# Fitting a nanobody to a histidine kinase

How does a binder grip a surface where charged side chains, nonpolar patches and exposed backbone lie side by side? Covering nonpolar atoms is favorable, but polar groups that lose their water need new partners. That is the problem at this site on a histidine kinase from an Actinomycetes bacterium. Every structure here is computed, and every outcome comes from comparing modelled interfaces rather than from measurement.

Target sequence: MIRDIRLEVEELSTLTAELVDLATDQVQSAEQIGTVDLLALTRDVAQRARRRSGRTIDVSDGGGNSIDGFSNQLLRAVSNLVDNAIKYSPAGSSIEISVDGGSVRVRDHGPGIAEKDLPHIFERFYRSIDARSAPGSGLGLAIVADAVSRHQGTVFAANAPDGGAIVGFDLPEP

Starting nanobody: QVQLVESGGGLVQPGRSLRLSCAASGYILNIGEMAWYRQAPGKQRELVASIRSTGKIKYADSVKGRFTISRDNGKNTVYLQMNSLKPEDTAVYYCNVNYEAYWGQGTQVTVSS

Modelled complex:
Amino acid sequence: MIRDIRLEVEELSTLTAELVDLATDQVQSAEQIGTVDLLALTRDVAQRARRRSGRTIDVSDGGGNSIDGFSNQLLRAVSNLVDNAIKYSPAGSSIEISVDGGSVRVRDHGPGIAEKDLPHIFERFYRSIDARSAPGSGLGLAIVADAVSRHQGTVFAANAPDGGAIVGFDLPEP
Amino acid sequence: QVQLVESGGGLVQPGRSLRLSCAASGYILNIGEMAWYRQAPGKQRELVASIRSTGKIKYADSVKGRFTISRDNGKNTVYLQMNSLKPEDTAVYYCNVNYEAYWGQGTQVTVSS
């Protein structure tokens, strides 16, 4: 019983933090738009994620230009993509991130996403049946979708042919 | 069950044109990139052209000015207009969706006199 309560408190804390992140992005819509170098931003996110997870995370530069946007919203979006990949892939497996101007994609080597779930994974509170045993509220990818929508972009997801998921977004470039 | 249906390949003389098309169906809610790749005998598969949902387009240097990629987001369909075809363009052309995730079975393009 005490262990069950602790797990439920941890899940509530995760949900609360994700709701704050989502609300913060909405309130900050009037903040300054600036020039954002998604490659530099993504390298920073990857370095922090390596430290906290011990995972091998490779960031590839595909070229392209900086974009106009809200750097804090995009930082959260990239962080949520990377955290999602870490959460749903085996310990010790690598994560590959590709950045090309306004495009970011994160590849993991986990079980992938069931085809029936692919259209829904960016919806608030959506969790597949297979994912329900893992911690999480189903808001992390919704935070990505919200940030990407505020930048007139498109989120996407797919399964790689040799296994794992590819999840990311494309933003307009100036 | 993602399906990519390619059409438009064939045998043509140098200097002629072909138009390839590829329609994507199944559980693909959000398509970030649609692309054409090609593989000539004995060579590695290479990018020919790509187009993002944002409209950003890339071409291989060997096809710039001759090929035009476009997409119809309402039909999840990508097109490749291939003008001024050369024997060097002979290859199997593959449709690709979402950054190499989903592939068509390929359509043969042969440019020969």

Numbering runs sequentially along each chain, not by an antibody scheme. Target residues are marked as such, and all others belong to the binder, whose binding loops are CDR1, CDR2 and CDR3.

## CDR2 and the target's C-terminal stretch

Trial 1. Gain, loss or no change from R52T and T54V in CDR2?

Prediction: Gain, and both changes carry forward. Arg52 forms salt bridges with target Asp100 and Glu173, whereas the shorter Thr52 rests against target Asp170. Val54 keeps the threonine's contacts with target Asp170, Leu171 and Pro172 and adds Gly153. In CDR1, Asn30 gains a backbone hydrogen bond with target Ala157. A closer fit may outweigh the lost salt bridges, though neither change can take the credit alone.

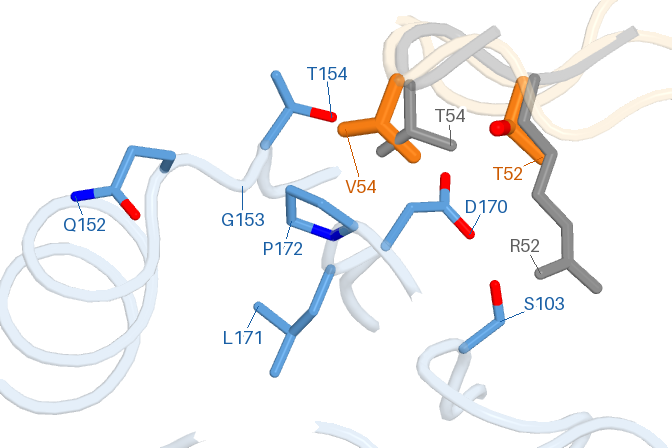
R52T and T54V near target Gly153, Asp170 and Pro172, with old side chains gray, new ones orange and target residues blue. The close-ups each come from a single predicted structure, whose polar contacts are dashed; only those that persist from model to model count as bonds in the text.

Trial 2. Imagine a version of the running best that differs only by L29I in CDR1 and V54F in CDR2. How would its affinity compare?

Prediction: Much lower affinity, with no reliable placement on the target. In the running best, Leu29 lies against target Pro119 and Val54 nestles by target Gly153 and Pro172. Both replacements are nonpolar, so shape is the likely problem: isoleucine branches nearer the backbone, and phenylalanine needs far more room.

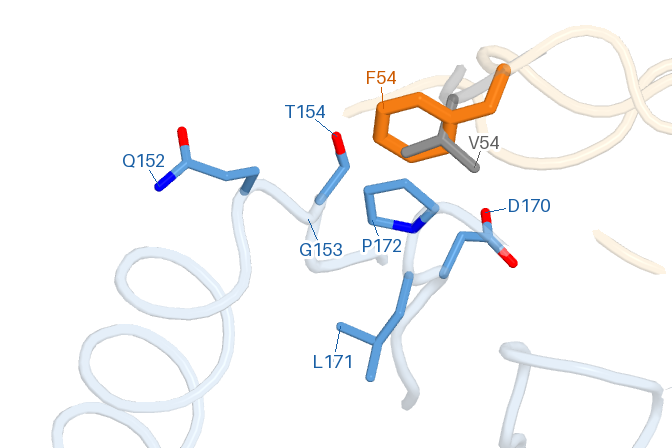
V54F beside target Gly153, Asp170, Leu171 and Pro172.

## CDR3, CDR1 and the face of the sheet

Trial 3. How does a variant with N98R and A101Y in CDR3 fare against the running best?

Prediction: Far worse, and the model cannot settle on a complex. Asn98 hydrogen-bonds to the backbone of target Ala157, while Ala101 only grazes the target around Asn159 and Pro161. Either larger side chain might crowd this edge.

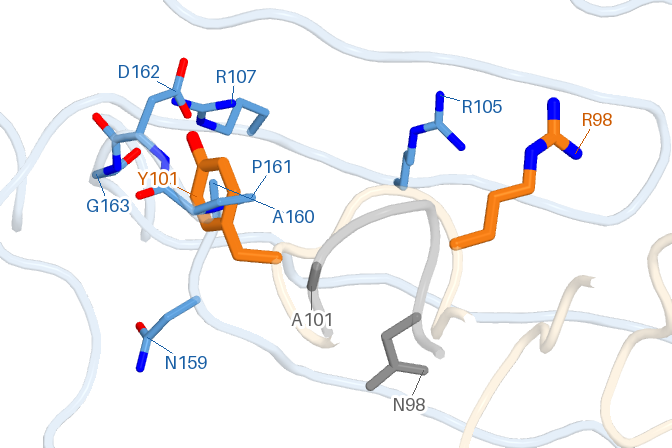
N98R and A101Y, overlaid on the earlier pose, near target Arg105, Asn159 and Pro161.

Trial 4. Is a variant with I31V in CDR1 and Y99L in CDR3 an improvement?

Prediction: No, a large step backward. Tyr99 lies against target Arg105 and Phe156 and hydrogen-bonds to target Asp170, but Leu99 keeps only Arg105. Val31 loses the isoleucine's faint contact with target Val155 and Phe156. Losing the ring plausibly matters more, since aromatic faces suit both arginine and phenylalanine, but the changes come together.

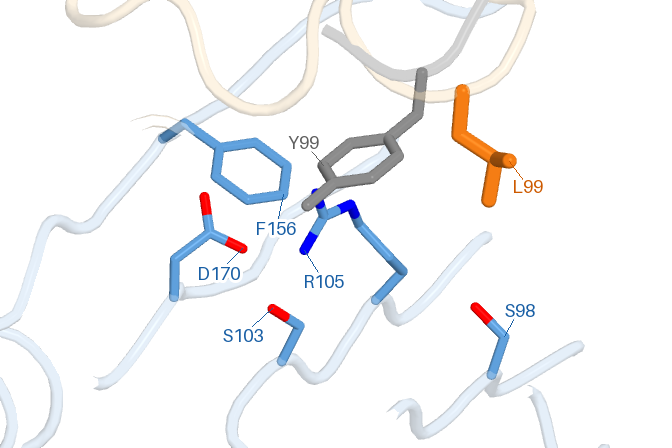
Y99L among target Ser103, Arg105, Phe156 and Asp170.

Trial 5. Gain, loss or no change from Y99W alone?

Prediction: Loss. Trp99 still covers target Arg105 and Phe156 but lacks the tyrosine's hydrogen bond to target Asp170. Asn30 also slips from target Val155, and Val54 from target Gly153. In this setting, the larger ring seems not to repay what is lost.

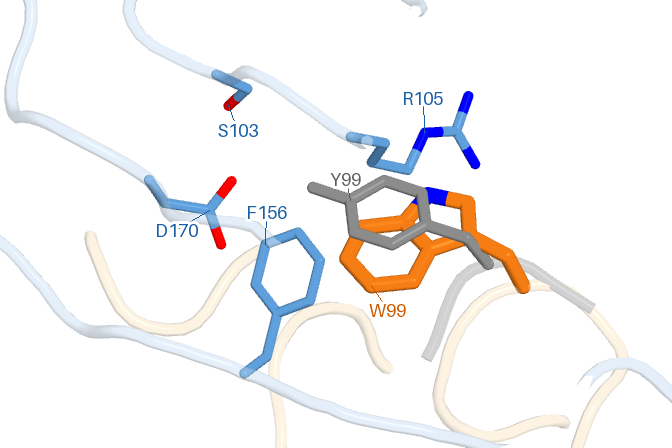
Y99W beside target Arg105, Phe156 and Asp170.

Trial 6. Suppose Y99W comes with I28F in CDR1. How would affinity compare with the running best?

Prediction: Higher affinity, and both changes are kept. Ile28 has no lasting contact, whereas Phe28 reaches target Ala158. Trp99 again lacks the tyrosine's hydrogen bond but now adds target Ser103. CDR1 rearranges: Asn30 leaves target Leu118 and Phe122, while Leu29 meets Phe122 and pairs its backbone with target Ala157. Only I28F separates this variant from the previous one, so it makes the difference when tryptophan is present, perhaps by reseating the loop.

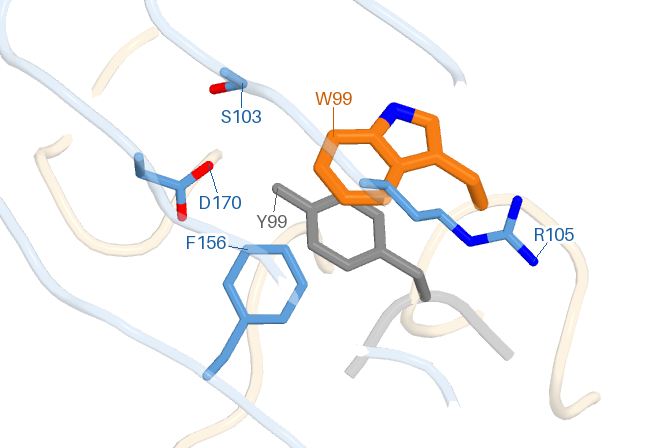
Y99W over target Ser103, Arg105, Phe156 and Asp170.

## The loops across the site

Trial 7. How does a variant with L29D in CDR1 and Y102N in CDR3 fare?

Prediction: Far worse, with no dependable binding arrangement. Leu29 sits against target Pro119 and Phe122, a nonpolar patch that offers aspartate little in exchange for its water. Tyr102 spans target Asn159 to Pro161 and hydrogen-bonds to the backbone there, a reach asparagine probably cannot match.

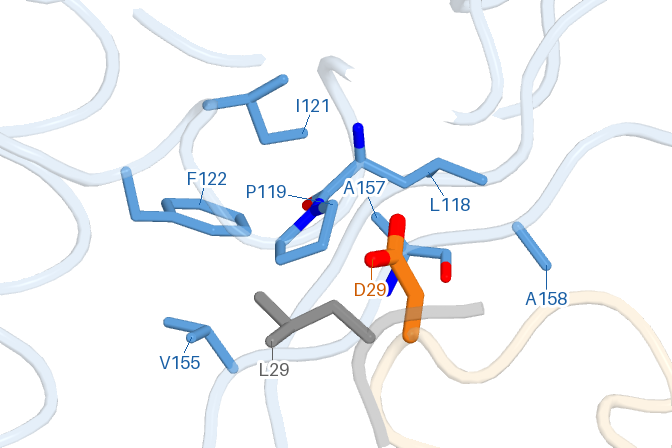
L29D, overlaid on the earlier pose, near target Leu118, Pro119 and Phe122.

Trial 8. Would N30F in CDR1 with K56I in CDR2 improve on the running best?

Prediction: No, a major setback that leaves the binder's position uncertain. Asn30 fits against target Thr154 and Phe156 and hydrogen-bonds to the backbone of target Val155. Lys56 forms salt bridges with target Asp100 and Glu173. Neither new side chain can hydrogen-bond, which may leave polar target groups covered but unpaired.

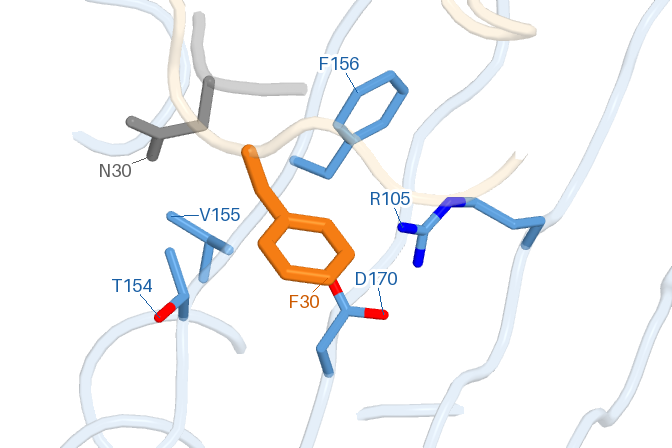
N30F near target Thr154, Val155 and Phe156.

Trial 9. Gain, loss or no change from V54T, which restores the starting residue?

Prediction: A large loss, with no trustworthy complex. Val54 contacts target Gly153 and Asp170, and threonine swaps one of its methyl groups for a hydroxyl. That suggests a preference for nonpolar surface here. Yet the starting design does dock with Thr54, so the effect appears to depend on the other changes, and the contacts do not explain its size.

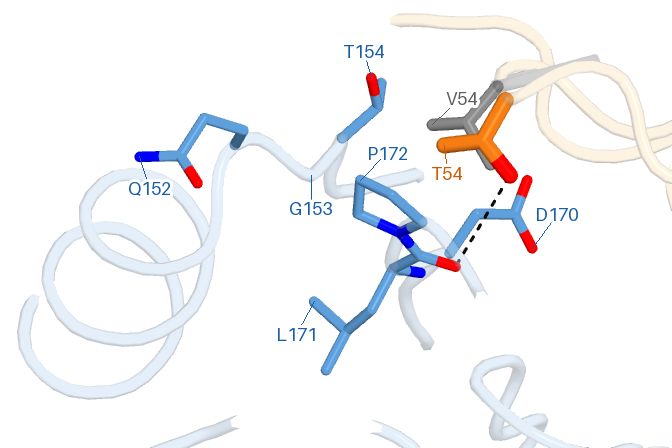
V54T beside target Gly153, Asp170 and Pro172.

Trial 10. Picture the running best with G32I in CDR1 and W99E in CDR3. How would its affinity compare?

Prediction: Much lower affinity, and no clear docking. Gly32 just brushes target Phe156 and Asp170, where isoleucine may not fit. Glutamate gives up the ring that covers target Ser103, Arg105 and Phe156. It could in principle pair with that arginine, but would also bring negative charge near target Asp170.

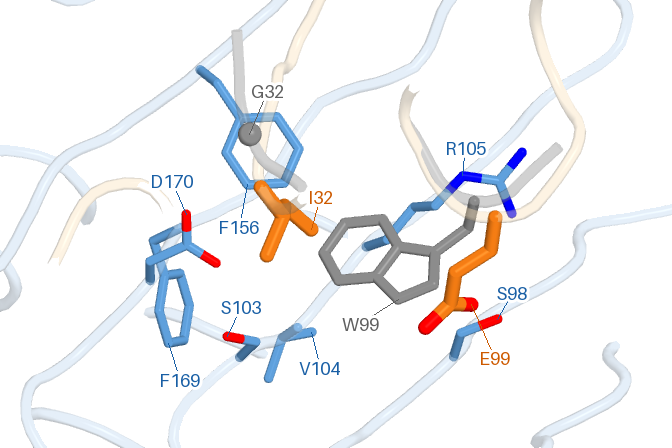
G32I and W99E, overlaid on the earlier pose, near target Arg105, Phe156 and Asp170.

Trial 11. How does a variant with L29R in CDR1 and N98V in CDR3 fare?

Prediction: Far worse, and it docks differently. Arg29 holds no consistent contact, whereas Leu29 has target Pro119, Phe122 and the Ala157 backbone. Asn98, whose backbone now hydrogen-bonds to target Arg105, gives way to a valine that only skims target Ile166. A charge again seems ill suited to the nonpolar patch, though the valine may contribute.

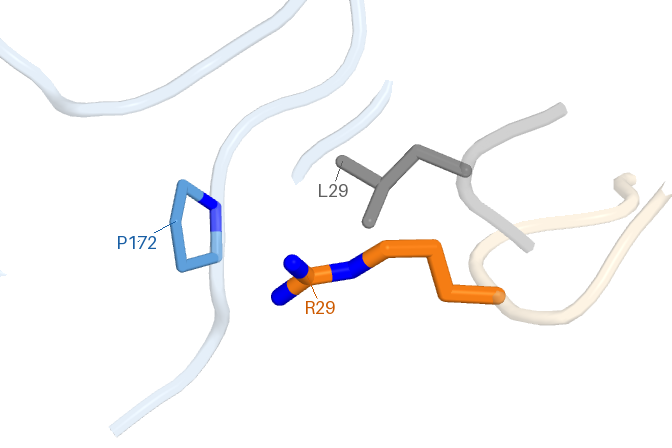
L29R with target Pro172, the earlier binder overlaid on the variant's pose.

Trial 12. Are F28P and G32Q, both in CDR1, an improvement?

Prediction: No, a large step backward, without a convincing fit. Proline removes the ring that meets target Ala158 and constrains the backbone next to Leu29. Glutamine adds bulk where Gly32 passes target Phe156 and Asp170. Either could distort the loop.

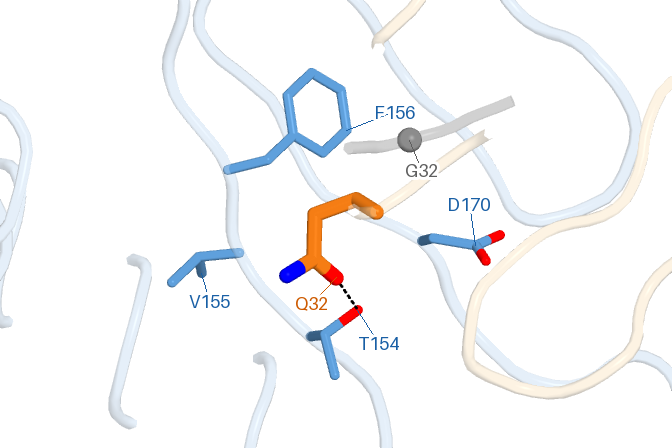
G32Q near target Thr154, Phe156 and Asp170.

## Around the target's acidic residues

Trial 13. Gain, loss or no change from T52L in CDR2?

Prediction: A large loss. Leu52 touches target Asp170 just as Thr52 does, but farther away Leu29 loses its backbone pairing with target Ala157 and Asn30 leaves target Phe156. New contacts, including a hydrogen bond from Ser53 to target Thr154, do not compensate. The bulkier side chain may nudge the binder out of register.

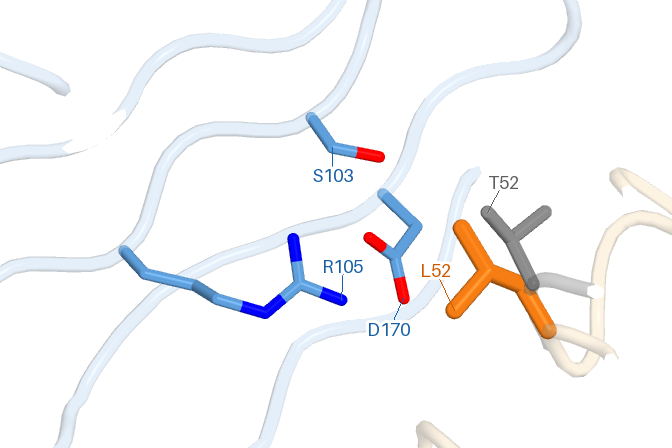
T52L near target Ser103, Arg105 and Asp170.

Trial 14. Imagine changing only K56N in CDR2. How would affinity compare?

Prediction: Higher affinity, and this becomes the running best. The lysine's salt bridges to target Asp100 and Glu173 disappear. Asn56 instead hydrogen-bonds to the backbone of target Leu171 and Glu173 and rests against target Pro172. Exposed salt bridges often contribute little, so a short amide matched to the backbone may offer the better grip.

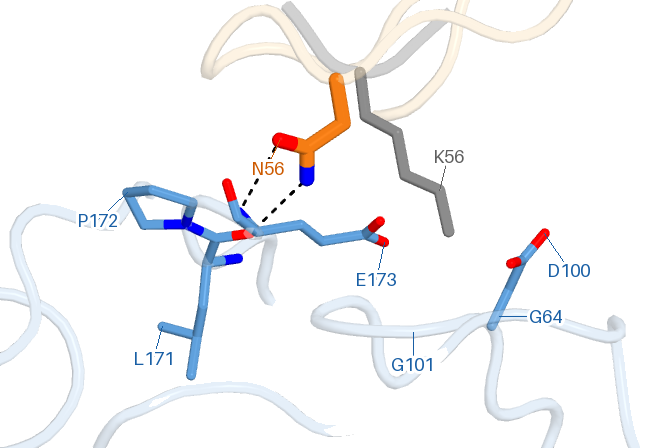
K56N beside target Asp100, Leu171, Pro172 and Glu173.

Trial 15. How does a variant with K58Y in CDR2 and N98D in CDR3 fare?

Prediction: Far worse. Lys58 forms a salt bridge with target Asp100 and a hydrogen bond to the backbone of target Gly62, and Tyr58 replaces neither. Asp98 makes a backbone hydrogen bond to target Arg105, which Asn98 only grazes here, but Trp99 loses target Phe156. Both changes make the binder more negative, probably a handicap near these acidic residues.

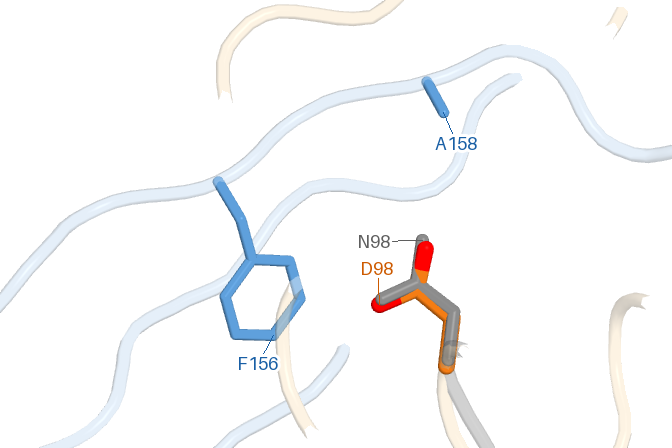
N98D near target Phe156 and Ala158.

Trial 16. Is G32R in CDR1 an improvement?

Prediction: No, a steep decline, and the model finds no secure placement. Gly32 lies close to target Phe156 and Asp170, so a salt bridge looks possible. However, every larger residue tried here accompanies a large loss, and this trial isolates one. The position probably lacks room or needs glycine's flexible backbone.

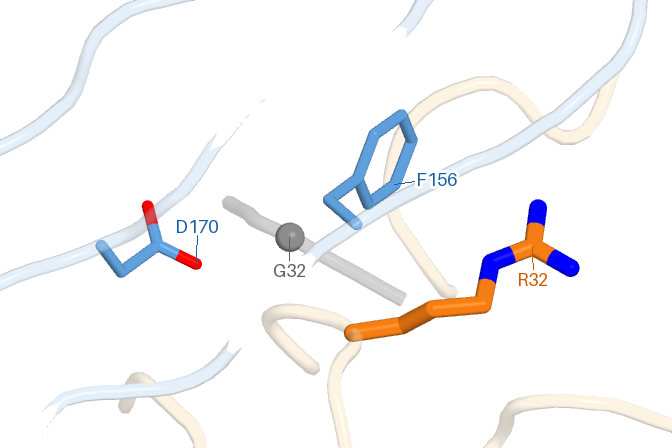
G32R near target Phe156 and Asp170.

## What this target wants

The overall best design comes from trial 14 and carries I28F, R52T, T54V, K56N and Y99W. It is predicted to bind far better than the start, with a confidently modelled interface.

Final sequence: QVQLVESGGGLVQPGRSLRLSCAASGYFLNIGEMAWYRQAPGKQRELVASITSVGNIKYADSVKGRFTISRDNGKNTVYLQMNSLKPEDTAVYYCNVNWEAYWGQGTQVTVSS

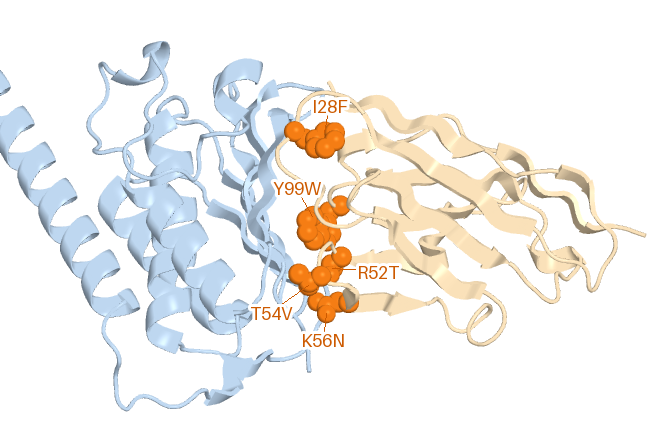
The final complex, with the target pale blue, the binder pale orange and side chains that differ from the start as orange spheres.

The predictions favor an aromatic ring at position 99 over target Arg105 and Phe156, with tryptophan preferred only alongside Phe28, even though Phe28 is not among the final design's main contacts. In CDR1 they favor nonpolar Leu29 against target Phe122, its backbone paired with target Ala157, and polar Asn30 bonded to the backbone of target Val155. In CDR2 they favor compact side chains: Thr52 by target Asp170, nonpolar Val54 by target Gly153 and Pro172, and Asn56 bonded to the target's C-terminal backbone. Lys58 at target Asp100 and Tyr102 at target Pro161 hold the edges.

The predictions argue against enlarging Gly32, leucine at 52 and threonine at 54. Less certainly, because those changes come in pairs, they disfavor charge at 29, replacing Asn98 and losing the ring at 99. Overall, they favor close fit and backbone hydrogen bonds over extra bulk or additional salt bridges.